# Fitting an antibody to the helix and loop of a PASTA domain protein

A tryptophan on a surface loop is the most distinctive residue of this site on a PASTA domain-containing protein from Pseudonocardiaceae. Beside it lie a glycine-rich stretch and a helix bearing an arginine.

The target sequence: MEQPDMVEVPNLVGLTVPIARGLGHDAGLVVTGPDLDGPALGALTWPGTWVVTAQNPPGGRRLRRADVVRIEFEKFREHGGA

The starting antibody Fv: VH: EVQLLESGGGLVQPGGSLRLSCAASGFTFSSYLMNWVRQAPGKGLEWVSSIEPSGGTTYYADSLKGRFTISRDNSKNTLYLQMNSLRAEDTAVYYCARKDDFGLDIWGQGTLVTVSS VL: QSVLTQPPSASGTPGQRVTISCTGTSSDNLLLDELSWYQQLPGTAPKLLIYGAIFRPSGVPNRFSGSKSGTSASLAISGLRSEDFADYYCGTPDVKEEKLVFGGGTRLEIK

Predicted starting complex, target first:
């Protein structure tokens, strides 16, 4: 489609940040951290593994291509077999 | 248009020092984690060091044993690597690389450091 | 300490599909979520091919694809062309230590 109408926001909560970013980009959206003028998402999610805890807008909402989905995330802690 | 350009490589004797620079253009340098990666002739890629956007936190490969210092000057859009107590095994092409969200998406062309008598 | 193991070489003929593996030392699938693949043509700097183990940046042809399963990631090249002769590296942040790790590299030879 040369002029897409709307794309559906994927459900990103619970995914690691790299997977969430890739899914958003494949859907035609821009996944970003809480502050567009702040550090790039990759600088906020290293070191360690980070998991999406919230997104805006929520999954299932419709947006135009290249619109922004903001995510909140926290560092994942391995449990058990440590 | 996004570019990284390394400089400062050359021939140096063992035990010597050298400072590499990486000039960034075409993006907001101060928003990105920056890296040095090296590649000895005929060998694979080896991560050297990373620095957070503010310059406040730095990370180093264990093999450097405190001999190298990464720094940045965000007002000049420049990344640095100070290399001291150089050894023959430090001979490599040194790349600077920008970390995008989850990969090193922009690389410079590299600068050659040769440590030899 | 994480280690990424790649075969030192792979080969194929034009039009063929080839795969290159990258195997980590942990069975945790989350380790692979930040894995990237890089192509290095002779005499040039590396180029990002795949991020997040499975996603293609803009401008990378869709004949390059990534996958992951268990402790392994794979790069597949379909419709192999002579210009695909290059070295291929996987790389990932070490989730337990504050460092980046690369595989040893795979030299792809086109017959």

Antibody residues are marked HC (heavy chain) or LC (light chain) and numbered sequentially along each chain; unmarked residues belong to the target. Every structure and outcome here is computed, with nothing measured in a lab. Each variant is compared with the parent sequence, meaning the best design so far.

## Around the tryptophan and the helix

What happens when HC P53A, HC K99G and LC E34D are combined? Predicted affinity falls sharply. In the parent sequence, HC P53 rests against A43, HC K99 touches W46 and hydrogen-bonds to the G42 backbone, and LC E34 meets P18. All three replacements shrink a contacting side chain, but the variant cannot be placed reliably, and none can be blamed alone.

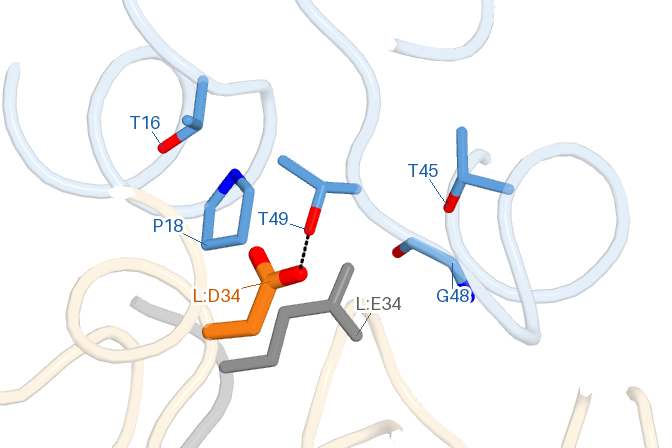
LC E34D near target P18 and T49, with the old side chain gray, the new one orange and target residues blue. Dashes in these pictures mark polar contacts in a single prediction; the text counts only contacts that most of the models share.

How do HC Y59F, LC E34M and LC Y51S fare? Predicted binding is much weaker. HC F59 keeps W46 but loses P47, and LC M34 only grazes P18 and G48. In the framework, LC S51 hydrogen-bonds to R21 but gives up the tyrosine's packing against R21 and G22. LC F55 also shifts from I19, L23 and D26 to R21 and H25, so poorer coverage of the helix may contribute.

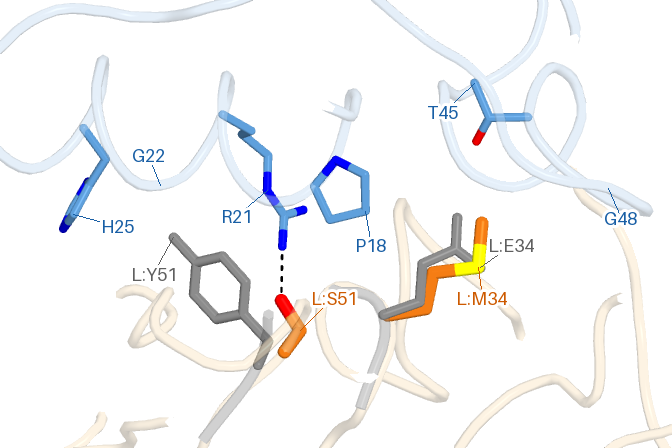
LC E34M and LC Y51S with target P18, R21, G22 and G48.

What about HC D100W, HC D101Y and LC V95L? The modelled interface deteriorates badly, leaving no dependable binding position. HC D100 and LC V95 have only glancing contacts in the parent sequence, whereas HC D101, in CDR-H3, forms a salt bridge with R21 and hydrogen-bonds to the backbone of L41 and G42. Trading small acids for bulky rings beside an arginine is a plausible cause.

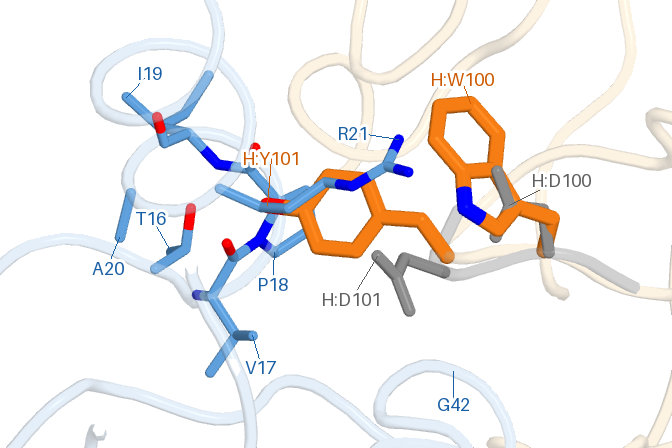
HC D100W and HC D101Y, overlaid on the earlier pose, near target V17, R21 and G42.

What does LC D33T do alone? It is predicted to weaken binding greatly. This CDR-L1 aspartate hydrogen-bonds to T16 and lies against T16 and I19, where the helix begins. With threonine, the antibody's placement becomes uncertain. Acidic side chains often suit a helix's amino end, and a neutral, branched one probably cannot fill that role here.

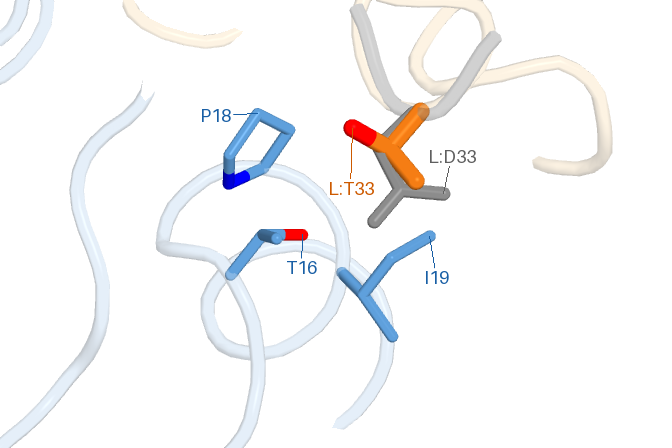
LC D33T, overlaid on the earlier pose, with target T16, P18 and I19.

And HC K99N, in CDR-H3? Predicted affinity rises, and this variant becomes the parent sequence. The contacts do not explain the gain: asparagine merely brushes G42, giving up lysine's hydrogen bond and its contact with W46. HC F102 gains G42, while HC D101 loses packing against R21 and L41. Lysine's length or charge may carry a cost here, though the earlier glycine variant, with its other changes, cannot test that idea.

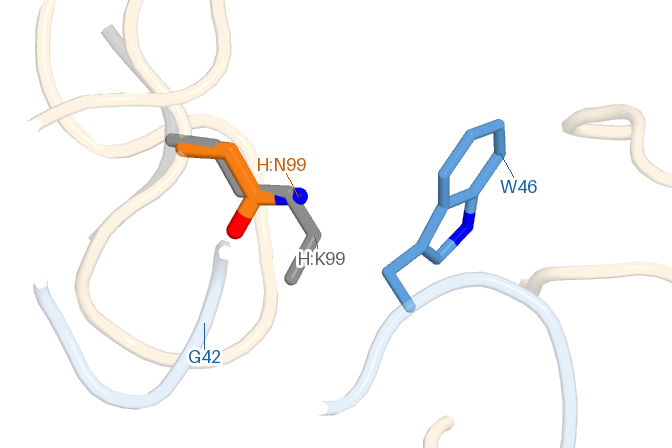
HC K99N beside target G42 and W46.

## The glycine-rich stretch and the helix face

What follows from HC S31N, LC Y51W and LC P93H? Predicted affinity holds about level, so the parent sequence stays. In CDR-H1, HC N31 keeps its backbone bond to A40, adds hydrogen bonds to the D37 and G38 backbone, and nestles against G38 and P39. LC H93 retains proline's W46 contact and adds hydrogen bonds to W46 and the G48 backbone. Losses may offset these gains: LC W51 reaches H25 but drops G22 and the tyrosine's hydrogen bond to R21, and HC S50 leaves W46.

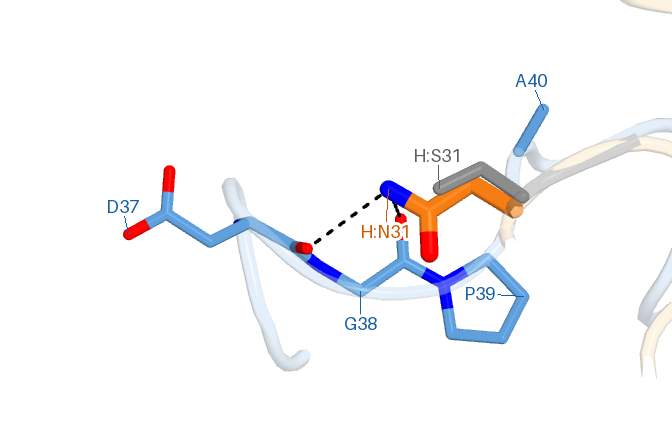
HC S31N with target D37, G38, P39 and A40.

What if HC S31N and LC Y51W come with HC N99Q instead? Predicted binding is weaker. HC N31 makes the same new bonds, HC Q99 only skims G42 and W46, and LC L100 gains W46. LC W51 covers R21 and G22 without the tyrosine's hydrogen bond. That loss may matter, but no replacement is isolated.

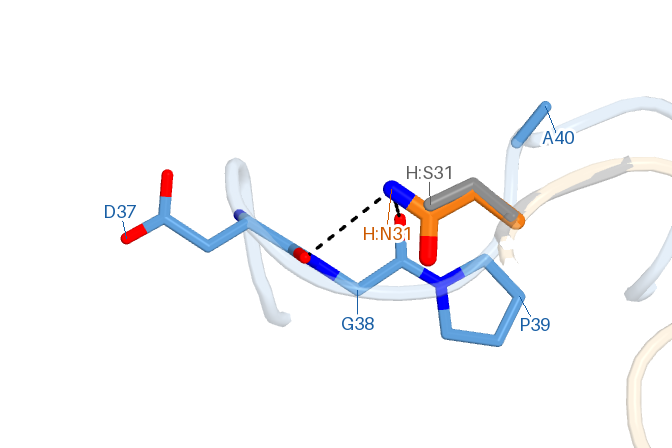
HC S31N alongside the target stretch from D37 to A40.

How does the trio LC F55Y, LC V95Y and LC L100P perform? Predicted affinity falls steeply. LC Y55 keeps phenylalanine's helix contacts and adds a hydrogen bond to the I19 backbone. In CDR-L3, LC Y95 loses valine's contact with G48, while LC P100 meets W46 more closely than leucine does. These contacts hardly explain so large a drop, although proline or a bulky tyrosine could strain the loop.

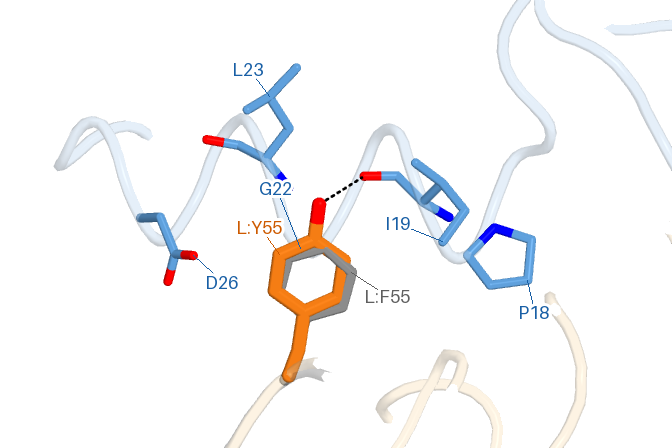
LC F55Y with target I19, G22, L23 and D26.

What is the effect of HC Y32E, HC S50E and LC D33G? Together they are predicted to weaken binding severely, and no trustworthy arrangement emerges. In the parent sequence, HC Y32 covers A40, HC S50 touches W46 and LC D33 bonds to T16. New charges beside nonpolar residues may be costly, and losing the aspartate echoes the LC D33T result.

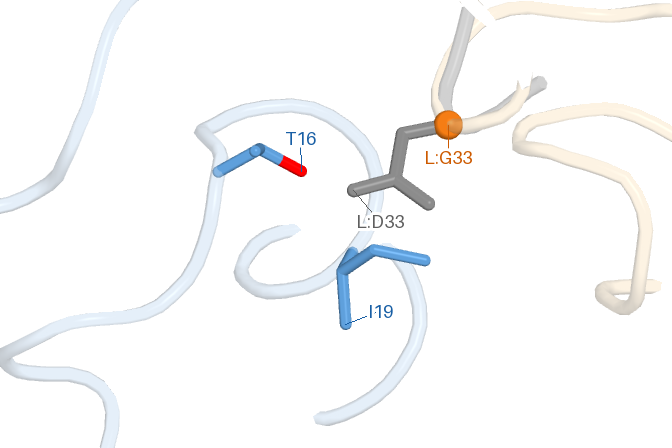
LC D33G next to target T16 and I19.

## The arginine and the light chain loops

What do HC N99Q, HC F102I and LC Y51W do together? The modelled interface improves, and all three pass into the parent sequence. HC F102 spans V17, P18, R21, L41 and G42, whereas the smaller isoleucine touches only R21. LC W51 now spreads across P18, R21, G22 and H25, hydrogen-bonding to the P18 backbone. HC Q99 just grazes W46, but neighbouring HC D100 gains a salt bridge to R21 and a bond to the G42 backbone.

Since HC N99Q and LC Y51W also appear in a variant with weaker predicted binding, isoleucine may be making room for the tryptophan and aspartate. That earlier variant also carries HC S31N, so the comparison is imperfect.

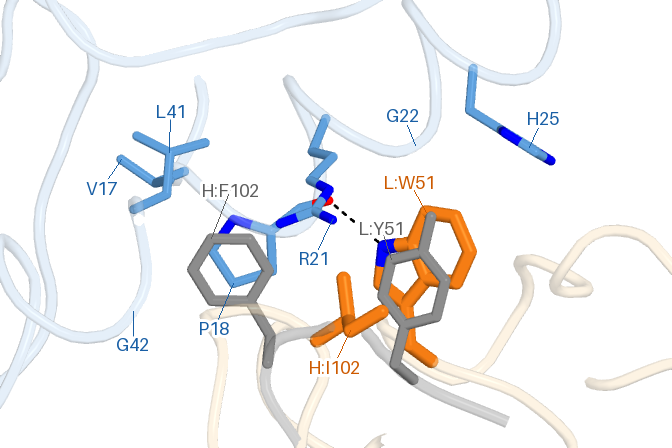
LC Y51W and HC F102I with target P18, R21, G22 and H25.

What does LC D28Y change? Predicted binding is about the same, and the replacement is not kept. Neither side chain at this CDR-L1 position makes lasting contact with the target, which probably explains the indifference.

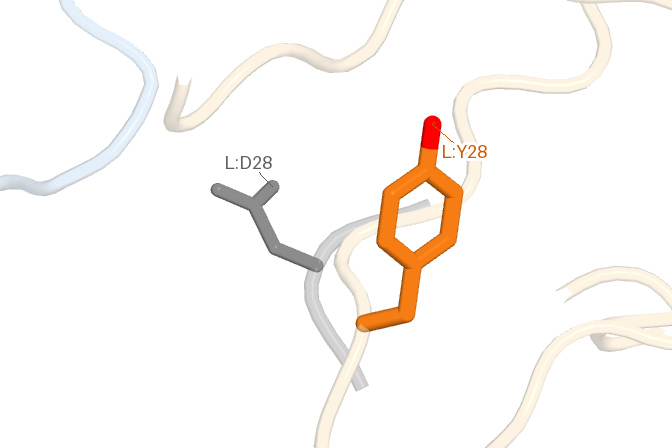
LC D28Y, with the old binder overlaid on the new pose and no target residue close enough to draw.

How about HC S31N, LC E34L and LC P93H? Predicted binding is stronger, and all three are carried forward. HC N31 again reaches the D37 and G38 backbone, a natural partner for an amide. LC L34 exchanges glutamate's hydrogen bond to T49 for nonpolar contact with P18. LC H93 extends from W46 to P47 and G48, and LC V95 gains G48. Each change is chemically sensible, but the credit belongs to the set.

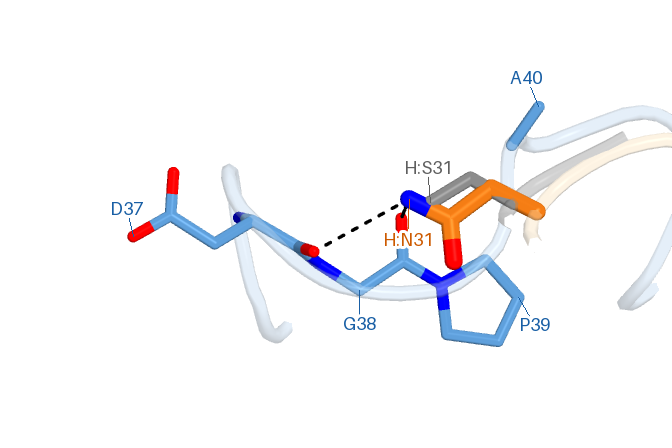
HC S31N facing target D37, G38, P39 and A40.

What happens with LC F55E, in CDR-L2? Predicted affinity falls a long way, and the complex can no longer be modelled with confidence. Phenylalanine lies across I19, G22, L23 and D26, where the glycine leaves space for a ring. Glutamate likely fits poorly because it puts a negative charge on a largely nonpolar patch beside acidic D26.

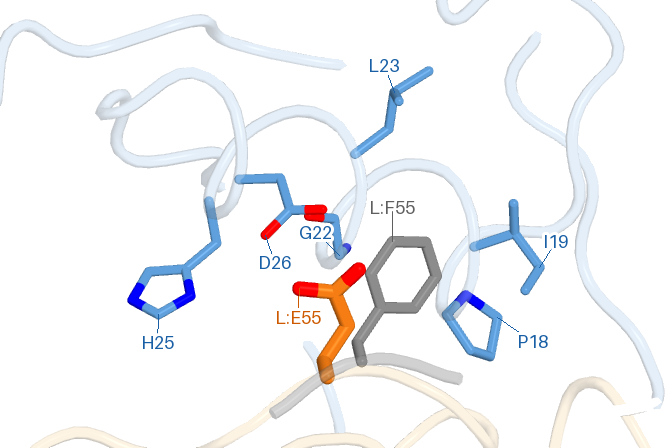
LC F55E with target I19, G22, L23 and D26.

Where does LC L34Y lead? The modelled interface is about as good as before, so leucine stays. Tyrosine keeps P18, adds T49 and hydrogen-bonds to the backbone of target W50. There is apparently room for a ring, but its extra contacts bring no clear benefit.

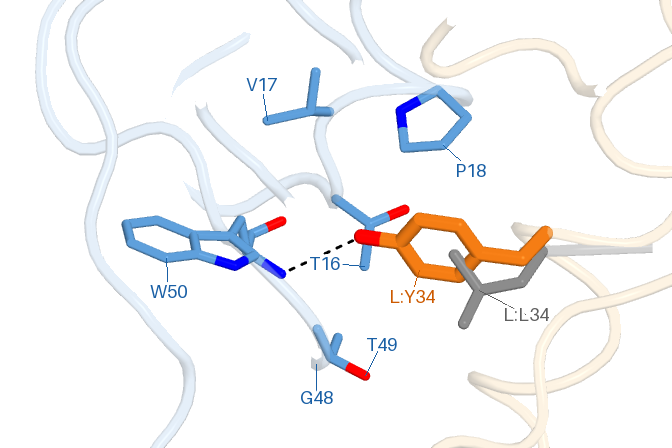
LC L34Y near target P18, T49 and W50.

And what of HC D100T? Predicted binding is far weaker. Threonine touches G42 but loses both the R21 salt bridge and the G42 backbone bond. Farther away, HC N31 loses its hold on D37 and G38, although HC Y32 gains A43. The aspartate thus appears both to pair with the arginine and to help seat the heavy chain.

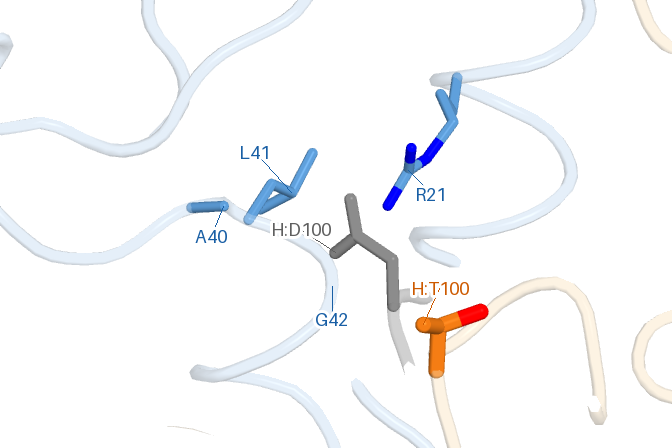
HC D100T with target R21, A40, L41 and G42.

## The whole interface

The best design carries HC S31N, HC K99Q, HC F102I, LC E34L, LC Y51W and LC P93H. Its interface is modelled with confidence, and its predicted binding is much stronger than the starting antibody's.

Its sequence: VH: EVQLLESGGGLVQPGGSLRLSCAASGFTFSNYLMNWVRQAPGKGLEWVSSIEPSGGTTYYADSLKGRFTISRDNSKNTLYLQMNSLRAEDTAVYYCARQDDIGLDIWGQGTLVTVSS VL: QSVLTQPPSASGTPGQRVTISCTGTSSDNLLLDLLSWYQQLPGTAPKLLIWGAIFRPSGVPNRFSGSKSGTSASLAISGLRSEDFADYYCGTHDVKEEKLVFGGGTRLEIK

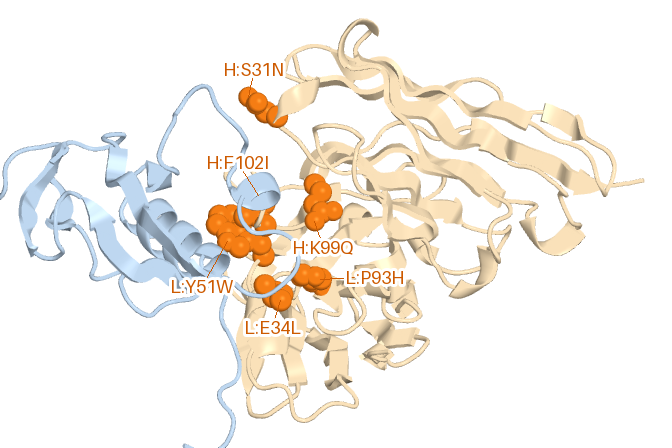
The final complex, with the target pale blue, the binder pale orange and side chains that differ from the start as orange spheres.

The predictions favor aspartate at HC 100 for R21, aspartate at LC 33 for T16, and phenylalanine at LC 55 for the nonpolar helix face, each supported by a single replacement. Combined replacements point to another aspartate at HC 101 and to tryptophan at LC 51 paired with a compact isoleucine at HC 102. They also favor, as a group, asparagine at HC 31 for exposed backbone, leucine at LC 34 for P18, and histidine at LC 93 beside W46. At HC 99, a neutral amide is preferred to lysine.

The modelling argues against removing those aspartates, putting charge on the nonpolar helix face, or shrinking several contacting side chains at once. Extra hydrogen bonds alone do not reliably raise predicted affinity, so each replacement is best judged together with its neighbours.